# Substitutions in a minibinder for a Cas12f1-like protein

The target is a Cas12f1-like TNB domain-containing protein from Thermoproteaceae, possibly just one domain of it.

Target sequence: MMLRDNLYNQGCLTQRQINVYSSLIRMTLGGGVKSWIQQTVDRIVMRVRRIARRHGKEPLVLIDVPNDESLRGSSLQRTLRSFAKYLENVLSWYGVYWEERRLYSTVCPRCEAGLKLVKATRHARIMACPRCGFEEERDNVPLHWALKYLPALKGEAS

The site combines a strand, Leu60 to Asp64, with helices bearing hydrophobic side chains and several arginines. An 85-residue minibinder pairs its first strand with the target's and sets its helices alongside.

Starting binder: MIEYNIAVVLPDGKIVLELKGSVDFDKGEFYGKRYSISDDDDDNDEDIKLFLMVQMPLLVEFFKRKYGDDWKEKLKEFLKEFLNQ

In silico complex, binder last:
Amino acid sequence: MMLRDNLYNQGCLTQRQINVYSSLIRMTLGGGVKSWIQQTVDRIVMRVRRIARRHGKEPLVLIDVPNDESLRGSSLQRTLRSFAKYLENVLSWYGVYWEERRLYSTVCPRCEAGLKLVKATRHARIMACPRCGFEEERDNVPLHWALKYLPALKGEAS
Amino acid sequence: MIEYNIAVVLPDGKIVLELKGSVDFDKGEFYGKRYSISDDDDDNDEDIKLFLMVQMPLLVEFFKRKYGDDWKEKLKEFLKEFLNQ
Repeated sequence: MMLRDNLYNQGCLTQRQINVYSSLIRMTLGGGVKSWIQQTVDRIVMRVRRIARRHGKEPLVLIDVPNDESLRGSSLQRTLRSFAKYLENVLSWYGVYWEERRLYSTVCPRCEAGLKLVKATRHARIMACPRCGFEEERDNVPLHWALKYLPALKGEAS
Repeated sequence: MIEYNIAVVLPDGKIVLELKGSVDFDKGEFYGKRYSISDDDDDNDEDIKLFLMVQMPLLVEFFKRKYGDDWKEKLKEFLKEFLNQ
């Protein structure tokens, strides 16, 4: 499965977006991992700060970077961990709240049982909790986890 | 399956940005997801750019596992074919 097939589910890319994409990929490959980390983090933080200004509210940035045993010692694990550390440092520098939290696709946000795939079509993968009946499209399960962390922050928001 | 995610939420429970990358190395499958509330075309373009940038470490690892020392050349070939559509 190629990247293009997965991006198709996000809508069509215009020629302008393709040209921008190609420039970023060439810069990343030519500049290496450190350059990619810096540019990606800087752009994320700029976007977050713009969100804060436009909505007049303090956002929370949730960071879910895997620490899976199967990735231990890998180049990918080192890259994602370095990315997370740099992102956290820059967010802290600007006074933006962040937390490292798991945003699961396969764990029920209501009762924490394992979710089962109960329907799969070209456009949807439906997950269901056999314990409590929670049901959701797989790509939306992480959003339920994200919202769950907001109630835990109500008494701790400052 | 390896997944990572950056989500930006507001105190009122509004999710305004999510950038997700996932890969199943055994099946050779990539899956990326973007969710964003964009106010104009410039925000939308930036969010698409961020989404694409987030995919790069997964792509690099996938090509390293599949092609070994040839990974850079194979990734360049993939990107050229992608860009010529």

All structures and binding changes here are computed, not measured. Each trial modifies the running best, initially the starting binder, and is compared with it. Substitutions are always in the binder.

## Trial 1: I37S and L79F

Problem: What do a loop serine and a second-helix phenylalanine do together?

Solution: I37S with L79F leaves predicted binding about the same, and neither is kept. Ser37 loses isoleucine's backbone hydrogen bond to target Arg47, while Phe79 retains target Ile25 and adds Tyr21. The loss and gain may cancel.

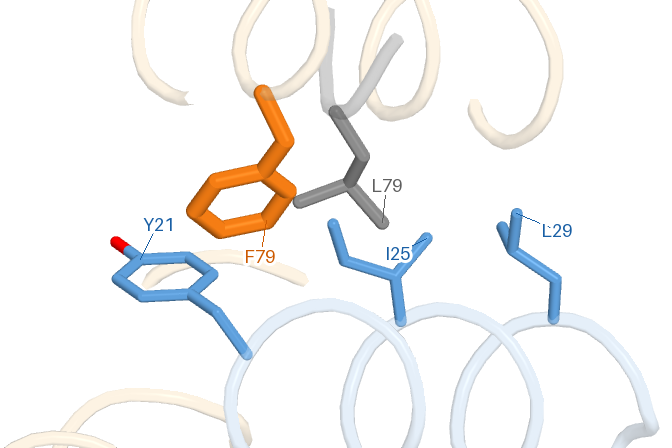
L79F near target Tyr21, Ile25 and Leu29, with the old side chain gray, the new one orange and target residues blue. Here and below, any dashes link polar atoms that lie close in one sampled model; some don't hold up in repeat predictions, and the text doesn't count them.

## Trial 2: N44D

Problem: Does a new negative charge in the first helix matter?

Solution: Predicted affinity barely moves with N44D, so Asn44 stays. Neither side chain holds a steady target contact, which probably leaves the charge little to act on.

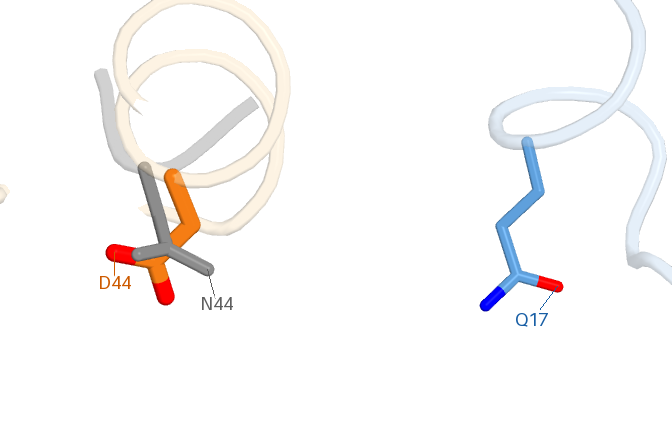
N44D beside target Gln17.

## Trial 3: L10K and F30L

Problem: What follows from a loop lysine and a third-strand leucine?

Solution: L10K and F30L make no clear difference to predicted binding and are dropped. Lys10 keeps leucine's contact with target His55 but loses Pro59. Leu30 rests on target Met1, which phenylalanine only grazed.

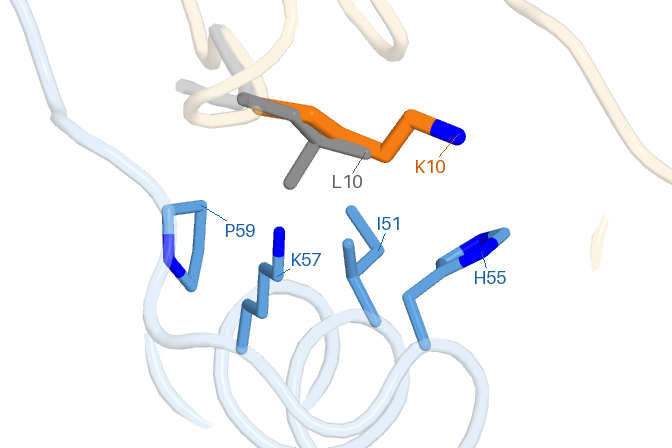
L10K among target Ile51, His55, Lys57 and Pro59.

## Trial 4: M53F and L59I

Problem: How does the first helix take an aromatic ring and a differently branched side chain?

Solution: M53F with L59I is predicted to weaken binding, and the running best stands. Phe53 keeps most of methionine's neighbours but trades target Gln39 for Met27. Position 59 loses a faint touch on target Leu3. A rigid ring may fit less well than flexible methionine, though neither substitution is tested alone.

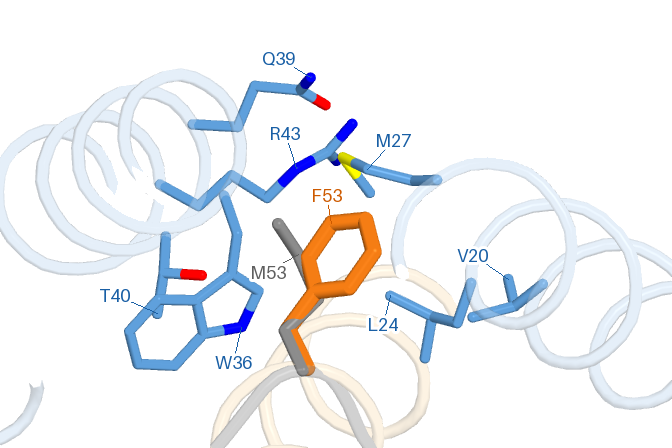
M53F among target Leu24, Met27, Trp36, Gln39, Thr40 and Arg43.

## Trial 5: M56L

Problem: What happens when a first-helix methionine becomes leucine?

Solution: Predicted binding is stronger with M56L, which becomes the running best. Methionine lay against target Thr28, whereas leucine nestles among target Tyr21, Leu24, Ile25 and Trp36. Its compact, branched shape plausibly buries this hydrophobic patch more effectively.

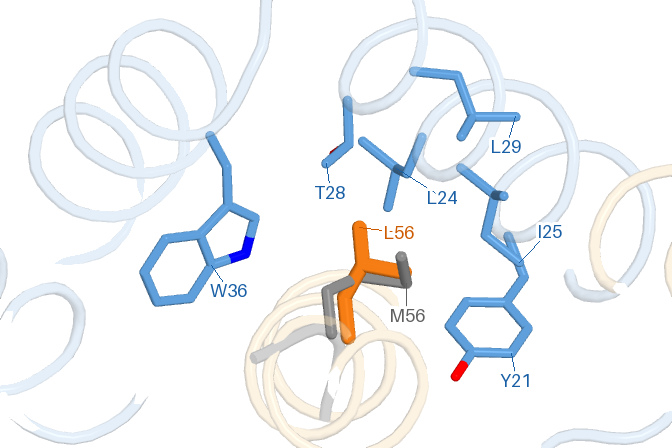
M56L with target Tyr21, Leu24, Ile25, Thr28 and Trp36.

## Trial 6: V9I and G32D

Problem: What comes of enlarging residues in the first and third strands?

Solution: With V9I and G32D, predicted affinity is much lower, and both are discarded. Ile9 preserves the backbone pairing with target Leu60 and adds Leu147. Asp32 exchanges glycine's backbone hydrogen bond to target Asn6 for contact with Leu7. Placing a charge beside a hydrophobic residue could be costly, but this pair cannot separate the causes.

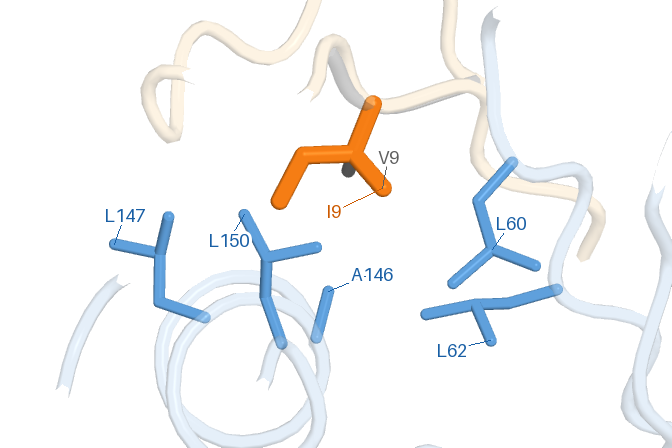
V9I near target Leu60, Leu147 and Leu150.

## Trial 7: E18P

Problem: How does proline fare in the second strand?

Solution: E18P lowers predicted affinity and is set aside. Both residues touch target Leu143, so that contact explains little. Proline lacks a backbone NH and restricts the chain's geometry, which may distort the binder's sheet.

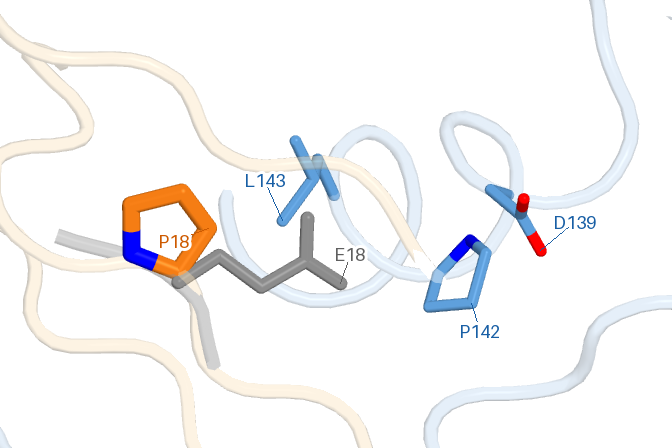
E18P near target Asp139, Pro142 and Leu143.

## Trial 8: F30M and G32T

Problem: What do methionine and threonine do in the third strand?

Solution: Predicted binding is weaker with F30M and G32T, so neither carries forward. In the running best, Phe30 pairs its backbone with target Met1 and leans on Leu3. Met30 loses the pairing and only brushes the target. Thr32 shifts glycine's hydrogen bond from target Asn6 to Gln10 and touches Leu7, suggesting a rearranged edge of the interface.

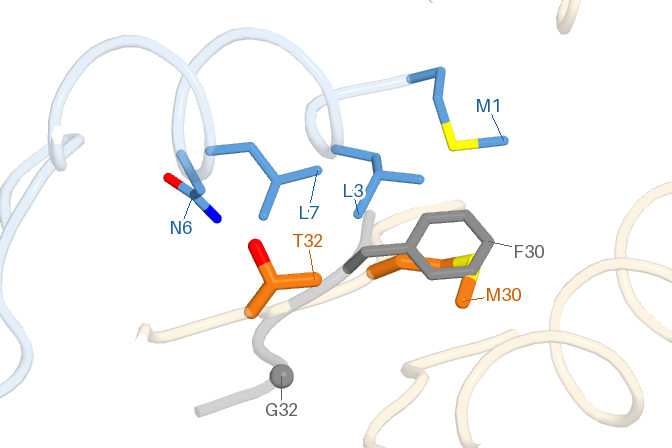
F30M and G32T near target Met1, Leu3, Asn6 and Leu7.

## Trial 9: L79M

Problem: Does a more flexible side chain matter in the second helix?

Solution: L79M leaves predicted affinity essentially level, and Leu79 remains. Methionine keeps target Ile25 and adds Ser22. Together with the earlier phenylalanine, this suggests the position tolerates several hydrophobic shapes.

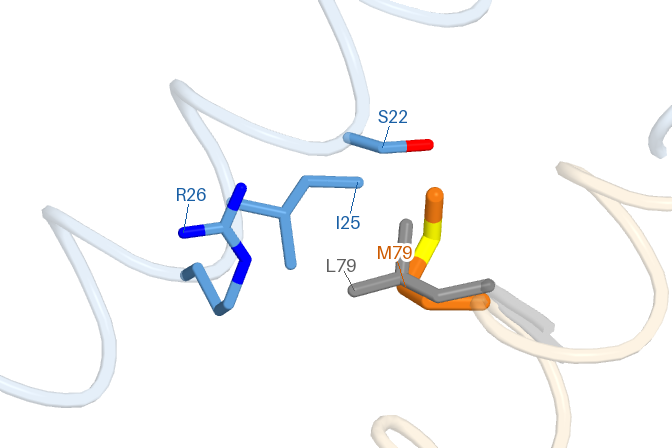
L79M beside target Ser22, Ile25 and Arg26.

## Trial 10: E3A and F51L

Problem: What is the effect of shrinking residues in the first strand and first helix?

Solution: E3A with F51L is predicted to weaken binding and is not adopted. Alanine cannot make glutamate's hydrogen bond to target Ser105 or its salt bridge to Arg138. Leu51 loses phenylalanine's packing against target Leu7, Gln10 and Cys12. Either loss could account for the result.

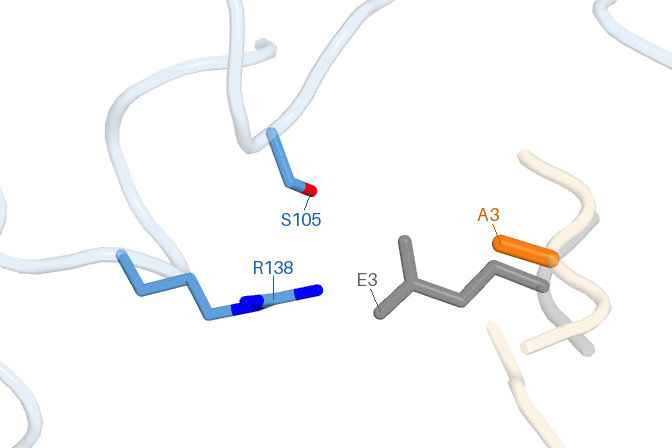
E3A near target Ser105 and Arg138.

## Trial 11: A7V

Problem: What does valine do in the middle of the first strand?

Solution: A7V gives lower predicted affinity, so the running best is unchanged. Valine keeps the backbone pairing with target Leu62 and adds packing on Leu103, Leu143 and Ala146, while binder Asn5 loses Leu103. The extra bulk may be hard to accommodate in this pose.

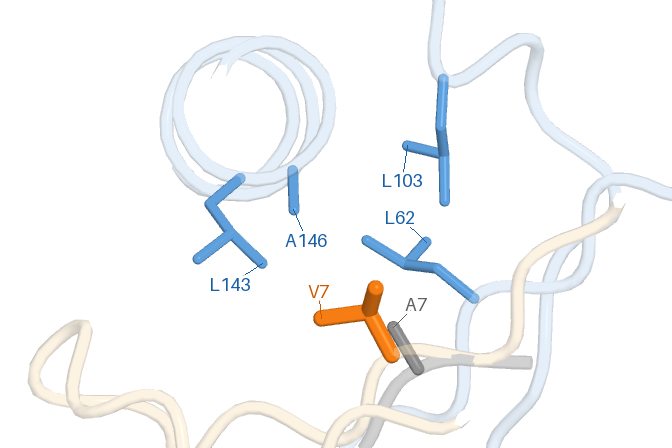
A7V among target Leu62, Leu103, Leu143 and Ala146.

## Trial 12: E29R and S38R

Problem: How do arginines fare in the third strand and the following loop?

Solution: Predicted binding weakens with E29R and S38R, and both are dropped. Arg29 loses glutamate's hydrogen bond and packing with target Met1. Arg38, like serine, only skims target Arg47. Binder Asp40 also loses its salt bridge to target Arg54. Added positive charge may suit this arginine-rich surface poorly.

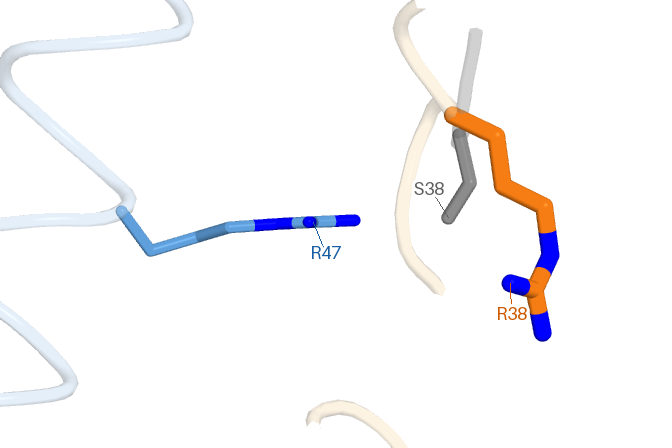
S38R beside target Arg47.

## Trial 13: G13V and L83Y

Problem: What do larger residues do in the first loop and near the binder's C-terminus?

Solution: G13V with L83Y lowers predicted affinity, and neither is retained. Val13 settles on target Leu150, which glycine hardly reached. Tyr83 keeps target Ser22 but loses leucine's contact with Ile18. That loss could contribute, as could strain from replacing a loop glycine.

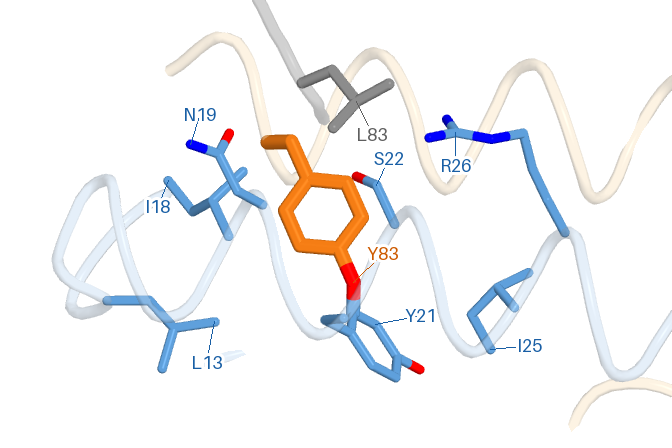
L83Y near target Ile18, Tyr21, Ser22 and Ile25.

## Trial 14: G32D

Problem: What does the third-strand aspartate do alone?

Solution: G32D is predicted to weaken binding, so Gly32 stays. The backbone hydrogen bond to target Asn6 disappears, and aspartate merely grazes target Gln10 and Asp139. The position may have little room for a side chain. The drop is smaller than in trial 6, hinting that V9I added a cost there.

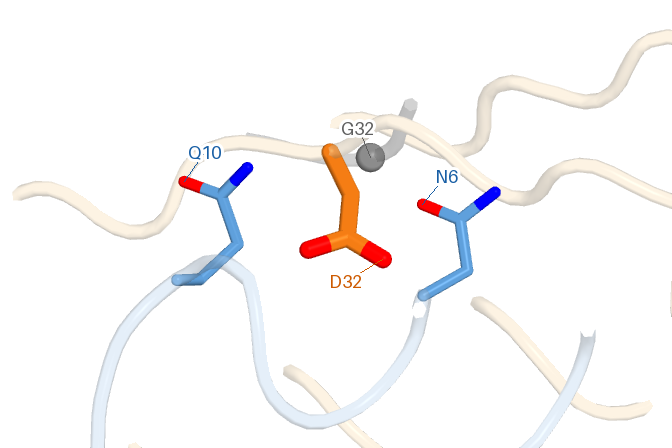
G32D near target Asn6 and Gln10.

## Trial 15: Y4Q and A7V

Problem: What happens when the first-strand valine comes with a nearby glutamine?

Solution: Predicted affinity is higher with Y4Q and A7V, making this the running best. The pose shifts. Tyr4 lay against target Leu80 and Phe83, whereas Gln4 rests on Pro66. Val7 still pairs with target Leu62 and packs against Leu103 and Leu143.

Since A7V alone weakened predicted binding, removing the tyrosine ring may let the strand settle where valine fits. Y4Q is not tested alone, so it could also carry the gain itself.

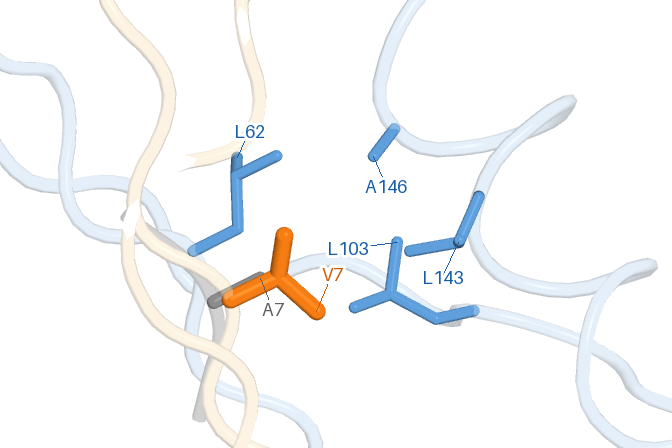
A7V with target Leu62, Leu103, Leu143 and Ala146.

## Trial 16: G32D

Problem: How does this aspartate behave in the shifted pose?

Solution: Predicted binding is again weaker with G32D, and glycine is kept. Neither residue now contacts the target steadily, although binder Ile37 loses its hold on target Arg47 and Ile51. Glycine may therefore matter for the binder's own shape, which would also fit the earlier aspartate and threonine results.

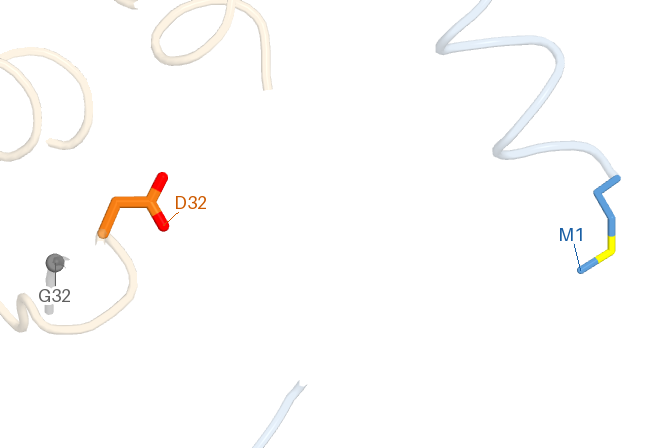
G32D near target Met1.

## Trial 17: N5T and V9I

Problem: How do threonine and isoleucine fare together in the first strand?

Solution: N5T with V9I gives lower predicted affinity and is discarded. Thr5 retains asparagine's contacts with target Asp64 and Leu103, and Ile9 adds target Leu147. These contacts do not explain the decline. Elsewhere, binder Lys20 ends up near target Arg138, a possible source of repulsion.

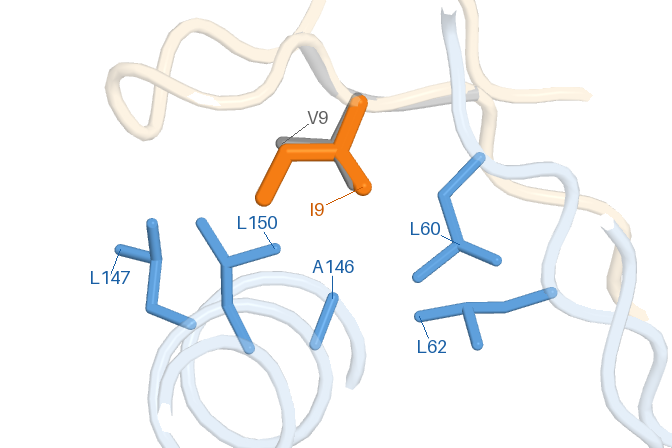
V9I among target Leu60, Leu62, Leu147 and Leu150.

## Trial 18: L58Y

Problem: What does tyrosine do in place of a first-helix leucine?

Solution: Predicted binding is far weaker with L58Y, so Leu58 stays. Tyrosine keeps target Leu76 and reaches Leu80, but the binder loses hydrogen bonds to target Arg16, Ser23 and Arg47. The bulky ring may push the helix out of position.

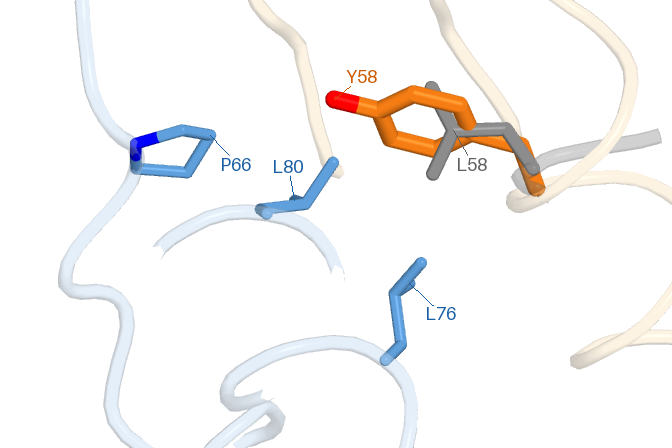
L58Y near target Pro66, Leu76 and Leu80.

## The resulting design

The overall best carries Y4Q, A7V and M56L. Its predicted binding is far stronger than the starting binder's, and its interface is modelled with confidence.

Final binder: MIEQNIVVVLPDGKIVLELKGSVDFDKGEFYGKRYSISDDDDDNDEDIKLFLMVQLPLLVEFFKRKYGDDWKEKLKEFLKEFLNQ

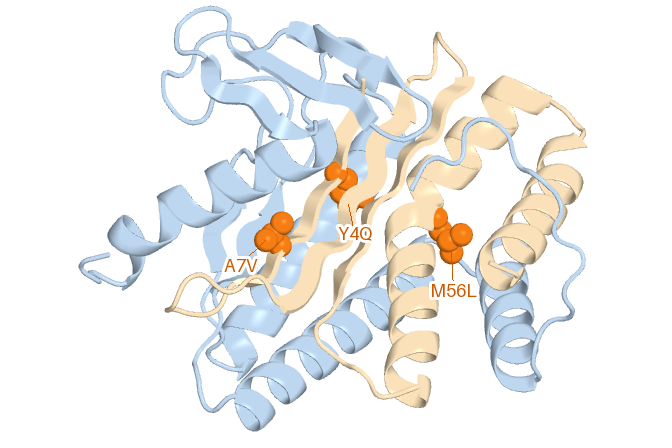
The final complex, with the target pale blue, the binder pale orange and side chains that differ from the start as orange spheres.

## What this target wants

The predictions favor a binder strand whose positions 5, 7 and 9 pair with target Asp64, Leu62 and Leu60. Valine suits position 9, and suits position 7 when Gln4 accompanies it.

In the binder's first helix, they favor Leu56 against the patch around target Trp36, flexible Met53 beside it, and Leu58 on target Leu76. Position 79 appears to accept various hydrophobic side chains. The best model also matches charges, with binder Glu3, Glu46 and Asp47 meeting target Arg138, Arg43 and Arg47, respectively.

The predictions argue against tyrosine at binder position 58, proline at 18 and replacing Gly32. Less firmly, because these came in pairs, they discourage Ile9, Phe53, arginines at 29 and 38, and trimming Glu3 or Phe51. Extra contacts alone are a poor guide, since a larger side chain can gain a neighbour while predicted affinity falls.